# Mutational analysis of a minibinder against a DUF1801 domain-containing protein

The binder covers a surface of strands and loops on its target, a DUF1801 domain-containing protein from an unclassified Roseibium. This surface presents a tryptophan, a neighbouring histidine and cysteine, and several charged side chains.

Target sequence: MKEETQSDEIYGHYAPPVRQRLLQLRRLILETARKNAAVGDLQETLKWGQPSFMTVKPKTGTTIRIDKDKSEVSDVVLFVHCQTSLVSEWRVLYPHLCFGGNRSVHFRADEPLPEAEISQMVSMALRYHLYKAPRTVS

Starting 70-residue minibinder: NPPGLSAAERRRFRLRFRELLRRLGGEEAREALFREFQAYMARVKGAEVSEEAFGELLDIIEDEERREEQ

Structure prediction before any mutation:
Amino acid sequence: MKEETQSDEIYGHYAPPVRQRLLQLRRLILETARKNAAVGDLQETLKWGQPSFMTVKPKTGTTIRIDKDKSEVSDVVLFVHCQTSLVSEWRVLYPHLCFGGNRSVHFRADEPLPEAEISQMVSMALRYHLYKAPRTVS
Amino acid sequence: NPPGLSAAERRRFRLRFRELLRRLGGEEAREALFREFQAYMARVKGAEVSEEAFGELLDIIEDEERREEQ
């Protein structure tokens, strides 16, 4: 009940097919973090109107954001920071997915989400500083 | 990519975004800021900018806001 009320506050304004897909993305993000002991606690917040997921203590990865997409070719989007190498790496791994610049991957609401690929991409984002920061300890 | 925005220009957009967020919902604030960014880039830099370029601006100004809060 408390969780449903918080979800309604963050996700309630999205149209139902988009909201359903965003909640699926949310589930995949939270499950991926739970399955990886190196990832610290995830903090879910609303940042500039977008659901955002941040690793905190330790900061092991980069922030993930999700939102609706207003383009005619996709309905939902997952964002990572434009200065990471994540999207360039994802293009090599999953050339059949739809990416934007250096910061996004896009999905339609009328197709099943590719959950295995999304879980892998989320795992890479949530652990980004573990494999991309060899000079920094703790 | 919005090329050549100075730190002062990015700070202007960051402060403007805070103001818009205070008055509007998150989505409306982003849309309003995007329109202001497009108008500024067209008038001052002679450039058309995409939603992708705007997204990159938002990523960068969020980082700058976090660094200032440290």

All three binder helices initially meet target W48, and helix 3 also runs past target H81, C82 and R103. Structures and effects on binding are computed throughout, never measured. Each candidate carries mutations in the binder and is compared with the incumbent, the best design so far, from which it is made.

## 1. L21V/E62W/D63N

Binder L21 rests against target W48, E62 lies along target K47 and W48 and pairs with R65, and D63 hydrogen-bonds to target H81. Predicted affinity declines steeply from that of the incumbent, which stays. No reliable bound pose emerges. Removing acidic groups that face the target may be responsible, but no mutation is tested alone.

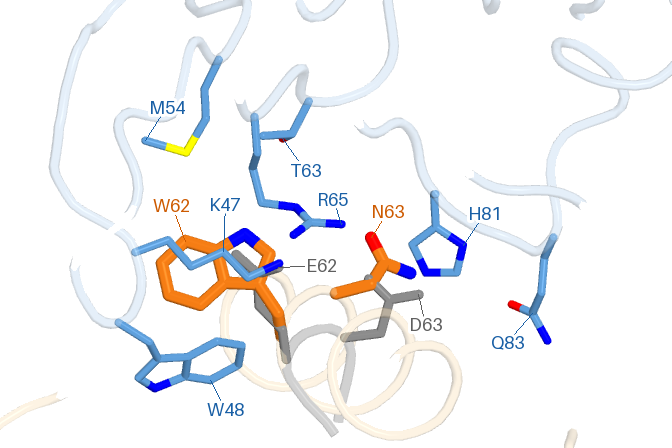
E62W and D63N near target K47, W48, R65 and H81, with old side chains gray, new ones orange and target residues blue. Each close-up shows one of several predicted models, with close polar atoms joined by dashes; the text counts only contacts that most of the models share.

## 2. F17M/L58F

Binder F17 in helix 1 and L58 in helix 3 both touch target W48. With F17M/L58F applied, binding is expected to be reduced, and the candidate is dropped. Both replacements still reach W48, but binder R30 loses its hold on the W48 backbone and on target Q50 and D67, suggesting that altered packing disturbs helix 2.

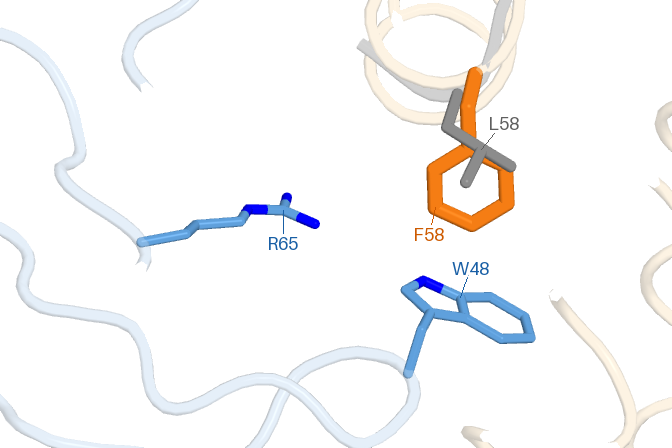
L58F beside target W48 and R65.

## 3. E56D

Binder E56 in helix 3 lies against target C82. E56D makes for a worse predicted binder and is discarded. The shorter acid keeps that contact and adds a salt bridge to target R103. Losses elsewhere may outweigh this: binder E27 parts from target K68, and R30 from target Q50 and the W48 backbone.

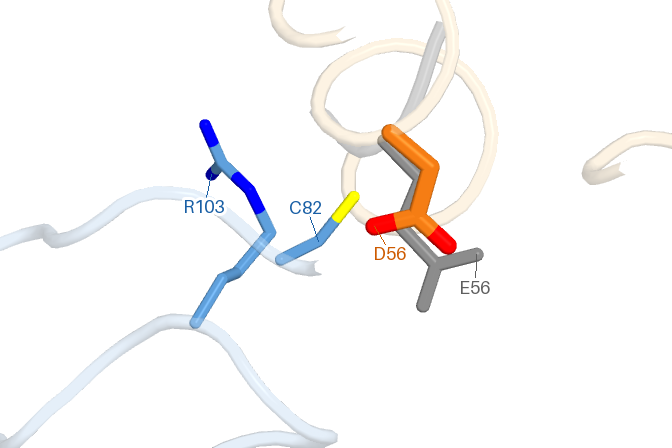
E56D with target C82 and R103.

## 4. F17W

Binder F17 sets its aromatic ring against target W48. In terms of modelled binding, F17W is an improvement and becomes the incumbent. W17 retains the contact, while binder L21 leaves W48 and binder E52 settles against target R103. The larger ring plausibly covers the target tryptophan more fully in this setting.

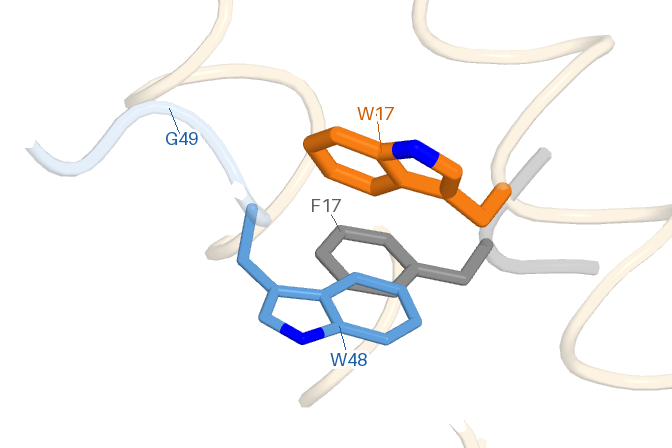
F17W next to target W48 and G49.

## 5. R30Y/E52R/R67E

Binder R30 engages target W48, Q50 and D67, E52 touches target R103, and binder R67 has no stable partner. Computed affinity falls far below the incumbent's, so the mutations are abandoned. The binder cannot be placed with confidence. Tyrosine cannot reproduce the salt bridge to D67, and an arginine near R103 could be repelled, but the effects are inseparable.

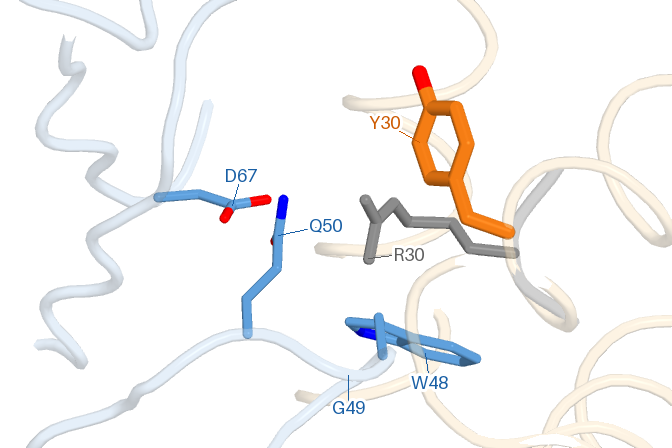
R30Y, superimposed on the earlier design's pose, with target W48, G49, Q50 and D67.

## 6. L21R/I60V

Binder L21 now lacks a steady contact, while I60 in helix 3 touches target Q83. With L21R/I60V applied, predicted binding is greatly reduced, and the incumbent stands. There is no dependable pose to interpret. One possibility is that a long arginine fits poorly a helical turn from the binder's bulky W17.

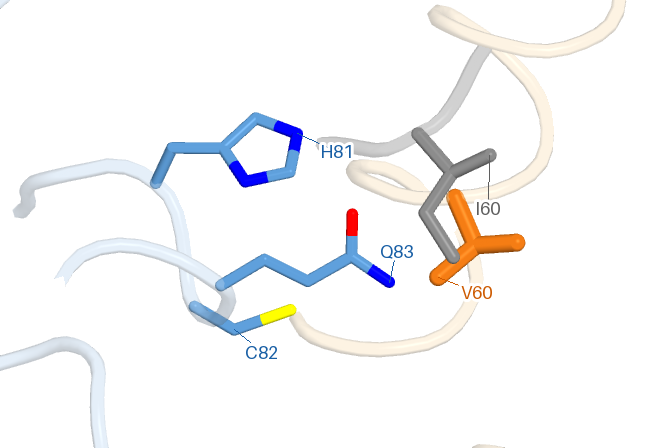
I60V near target H81, C82 and Q83.

## 7. I60S/Q70E

Binder I60 leans on target Q83, and the binder's terminal Q70 only grazes target K59. I60S/Q70E makes for a far worse binder in the model and is set aside. Its placement is uncertain. Serine offers less nonpolar surface and favors helices only weakly, although the added terminal charge may also matter.

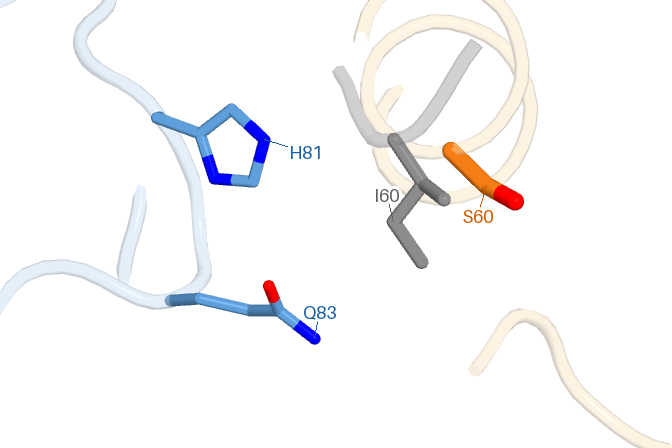
I60S beside target H81 and Q83.

## 8. F34K/E56N

Binder F34 in helix 2 makes no lasting target contact, and E56 touches target C82. In terms of expected binding, F34K/E56N is a large step backward, leaving the incumbent in place. N56 still meets C82, and K34 finds no partner. Binder R30 gains target K70 while E52 leaves target R103, modest changes that do not explain the decline.

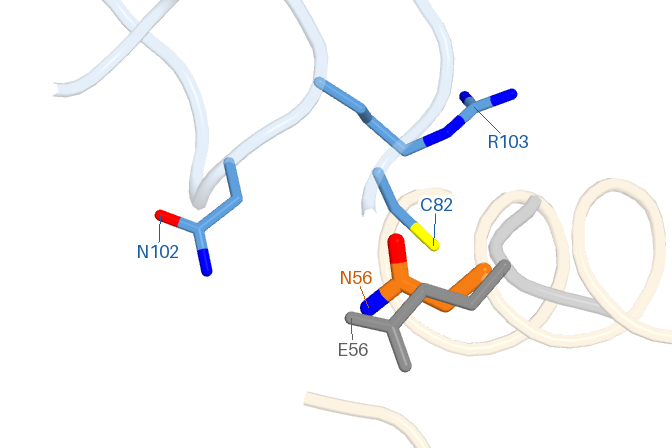
E56N with target C82, N102 and R103.

## 9. W17G/L21R

In helix 1, binder W17 covers target W48, while L21 has no steady contact. Predicted affinity improves on the incumbent's, and both mutations are carried forward. G17 scarcely reaches W48, but binder R21 and A29 now lie against it as I61 withdraws.

Removing the large ring may make room for arginine, whose long, cationic side chain suits an aromatic face. This would account for the contrast with candidate 6, where R21 accompanies W17, though neither mutation can be credited alone.

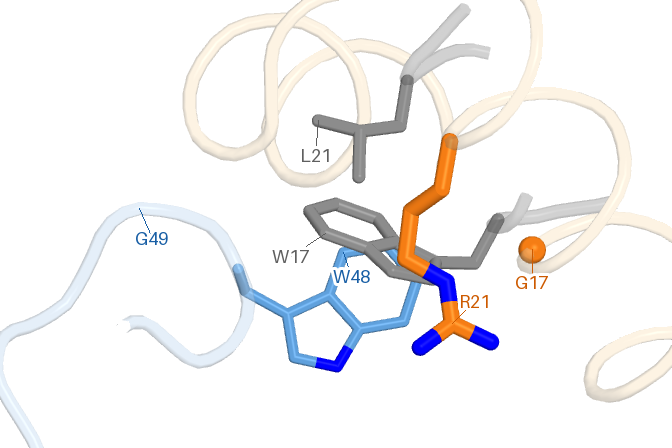
W17G and L21R around target W48 and G49.

## 10. E27A/F34K/E56N

Binder E27 in helix 2 pairs with target K70 but sits near the like-charged D67. Binder F34 has no stable partner, and E56 touches target C82. With E27A/F34K/E56N applied, binding is predicted to be enhanced, giving a new incumbent.

A27 brushes target W48 and G49, K34 remains unengaged, and N56 keeps C82. Binder E51 gains packing against target S71, and D59 against target R103. Relief of repulsion near D67 is a plausible cause. However, the comparison with candidate 8 does not isolate E27A, because helix 1 has also changed.

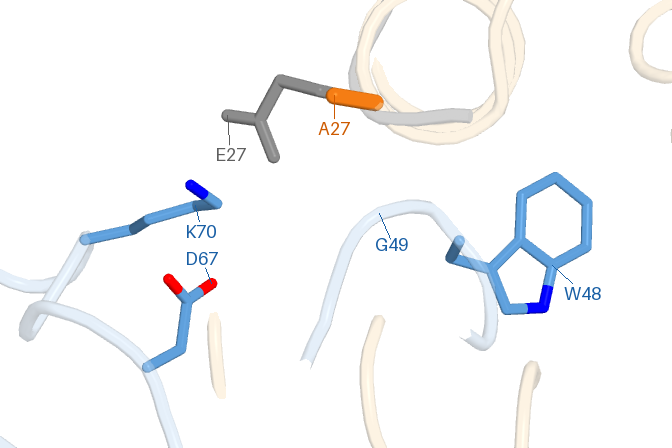
E27A among target W48, G49, D67 and K70.

## 11. A47R/I60V/E69Q

Binder A47 in a loop and E69 in helix 3 lack steady contacts, and I60 now only skims target C82 and Q83. A47R/I60V/E69Q makes for an essentially unchanged binder by prediction, so the incumbent is retained. V60 grazes Q83 and the other replacements stay unengaged, consistent with peripheral roles.

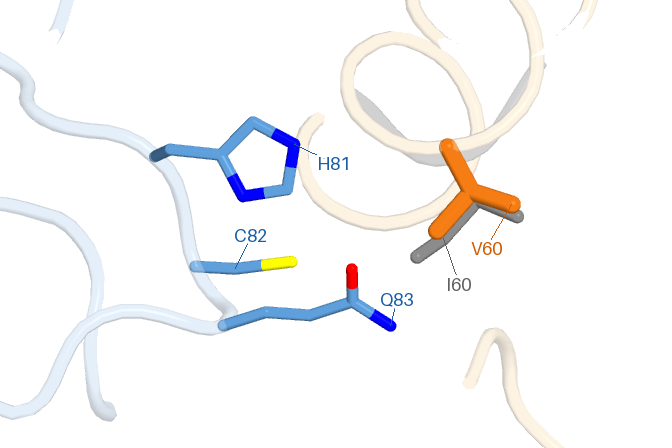
I60V alongside target H81, C82 and Q83.

## 12. G17M/N56A

Binder G17 hardly reaches target W48, and N56 rests on target C82. In terms of computed binding, G17M/N56A is a major step backward and is rejected. M17 contacts W48 and A56 keeps C82, but binder L33 loses W48, R30 loses target K70, and G55 loses its backbone hydrogen bond to target R103. Refilling position 17 may crowd the rearranged site, though N56A could contribute.

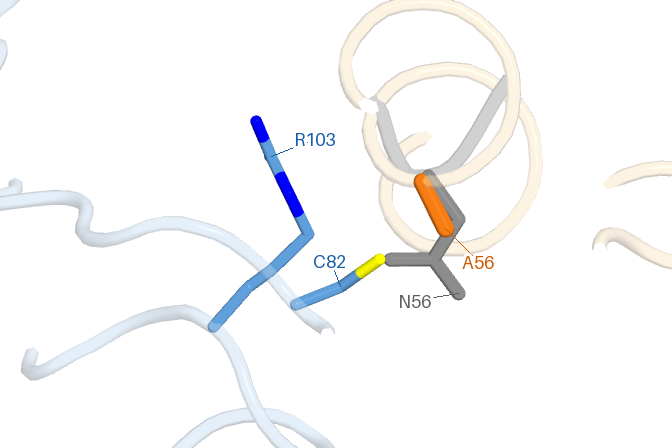
N56A near target C82 and R103.

## 13. G55Y

Binder G55 in helix 3 hydrogen-bonds through its backbone to target R103. Modelled affinity drops sharply from the incumbent's, and glycine is kept. Y55 lies against R103, but the hydrogen bond disappears, as does the packing of binder D59 against that arginine. Glycine probably permits a close approach that the bulky ring prevents.

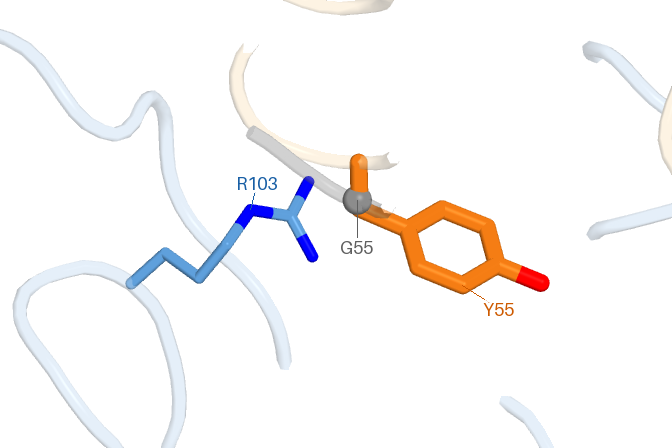
G55Y beside target R103.

## 14. A27V

Binder A27 lightly touches target W48 and G49. With A27V applied, expected binding is reduced, so alanine remains. Valine makes the same faint contacts, which leaves the result unexplained. Its branched side chain may simply suit helix 2 less well.

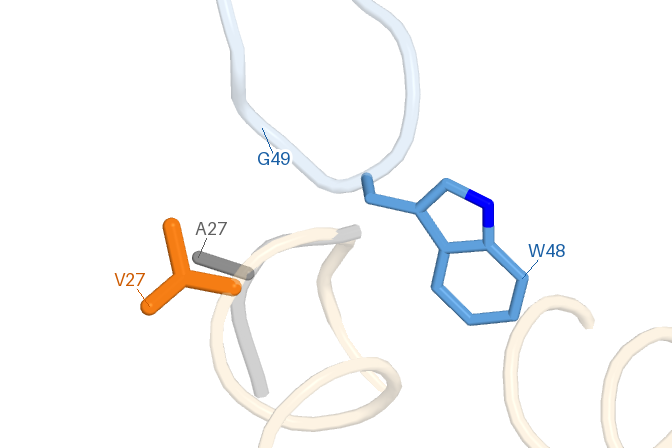
A27V next to target W48 and G49.

## 15. A29V/L58F/D59L

Binder A29 and L58 flank target W48, while D59 hydrogen-bonds with target H81 and C82 and forms a salt bridge to R103. A29V/L58F/D59L makes for a much worse predicted binder and is not adopted. No convincing pose is found. Leucine cannot replace the carboxylate's polar interactions, and the other mutations may crowd W48.

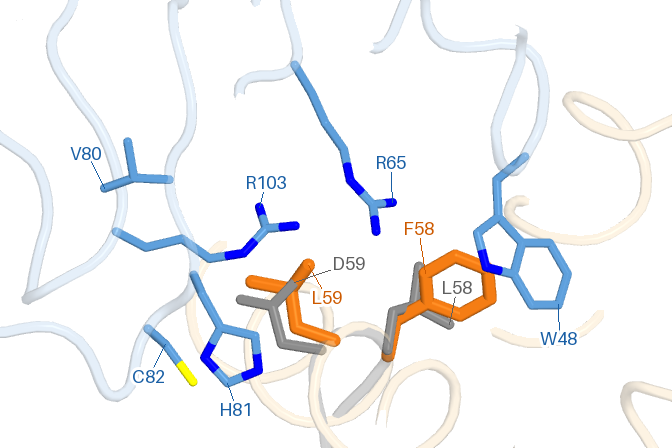
D59L and L58F, overlaid on the earlier design's pose, with target W48, R65, H81, C82 and R103.

## 16. R21L/G55Y/D63E

Binder R21 lies against target W48, while G55 and D63 hydrogen-bond to target R103 and H81, respectively. In terms of predicted binding, the candidate falls far behind the incumbent and is dropped. L21 keeps W48, Y55 again trades the hydrogen bond for packing, and E63 loses H81. G55Y could suffice, given candidate 13, so the cost of the others is unknown.

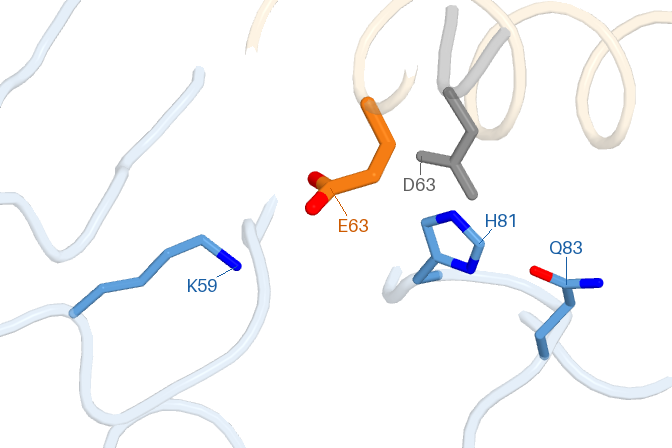
D63E with target K59, H81 and Q83.

## 17. L58Y

Binder L58 presents a nonpolar surface to target W48. Computed affinity declines severely, and the incumbent keeps its leucine. The candidate has no trustworthy pose. Tyrosine may be too large or rigid here, in keeping with the declines of both candidates containing L58F.

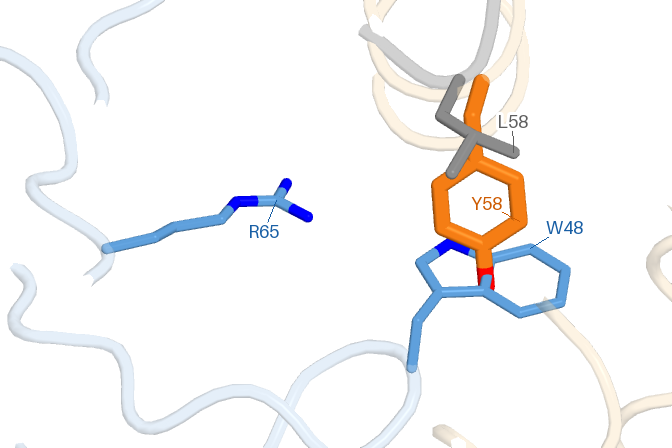
L58Y, placed on the earlier design's pose, near target W48 and R65.

## 18. R21K/A29V/N56Q

Binder R21 and A29 contact target W48, and N56 contacts target C82. With R21K/A29V/N56Q applied, modelled binding is strongly reduced, and none is kept. Each replacement retains its partner, and Q56 adds a hydrogen bond to target N102. Binder D59 loses its packing against target R103, hinting at a shifted helix 3, but the contacts offer no clear explanation.

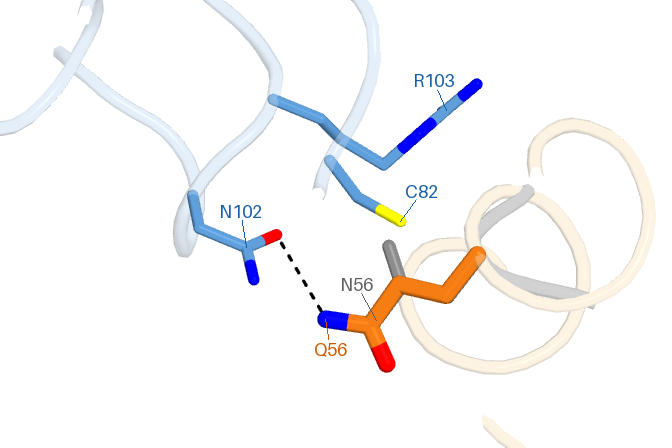
N56Q among target C82, N102 and R103.

## 19. G26I/E62Y

Binder G26 in helix 2 skims target W48 and G49, while E62 hydrogen-bonds to W48 and pairs with target R65. G26I/E62Y is expected to make a far worse binder, and the incumbent holds. The bound arrangement is unresolved. Bulk beside the target loop and loss of the salt bridge are both plausible causes.

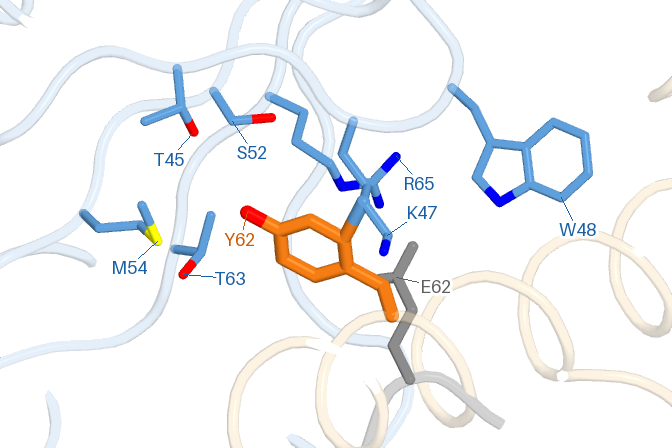
E62Y near target K47, W48, M54 and R65.

## The resulting design and the target's preferences

The best design is candidate 10, which is predicted to bind far better than the starting sequence and has a confidently modelled interface. Its net mutations are F17G/L21R/E27A/F34K/E56N.

Final sequence: NPPGLSAAERRRFRLRGRELRRRLGGAEAREALKREFQAYMARVKGAEVSEEAFGNLLDIIEDEERREEQ

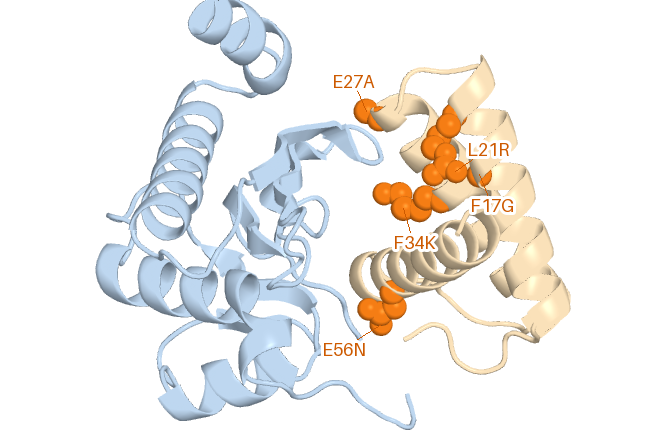
The whole final complex, with the target pale blue, the binder pale orange and side chains that differ from the start as orange spheres.

The predictions favor a binder that surrounds target W48 with the aliphatic side chains of A29, L33 and L58 and the long arginines R21 and R30. These preferences appear to depend on context: tryptophan helps at binder position 17 alongside L21, whereas R21 is favored together with G17. Alanine is preferred to valine at position 27, and K34 with N56 succeeds only in the company of G17, R21 and A27.

Along helix 3, the favored design uses G55 to approach target R103, D59 to engage target H81, C82 and R103, E62 to pair with target R65, and D63 to hydrogen-bond to H81. Binder E51 adds packing against target K70 and S71, and N56 against C82. Acidic side chains seem best kept at positions 59, 62 and 63, although they are replaced only in combination with other mutations. The clearest changes to avoid are a bulky side chain at binder position 55 and an aromatic ring at 58, since tyrosine alone at either site greatly weakens predicted binding.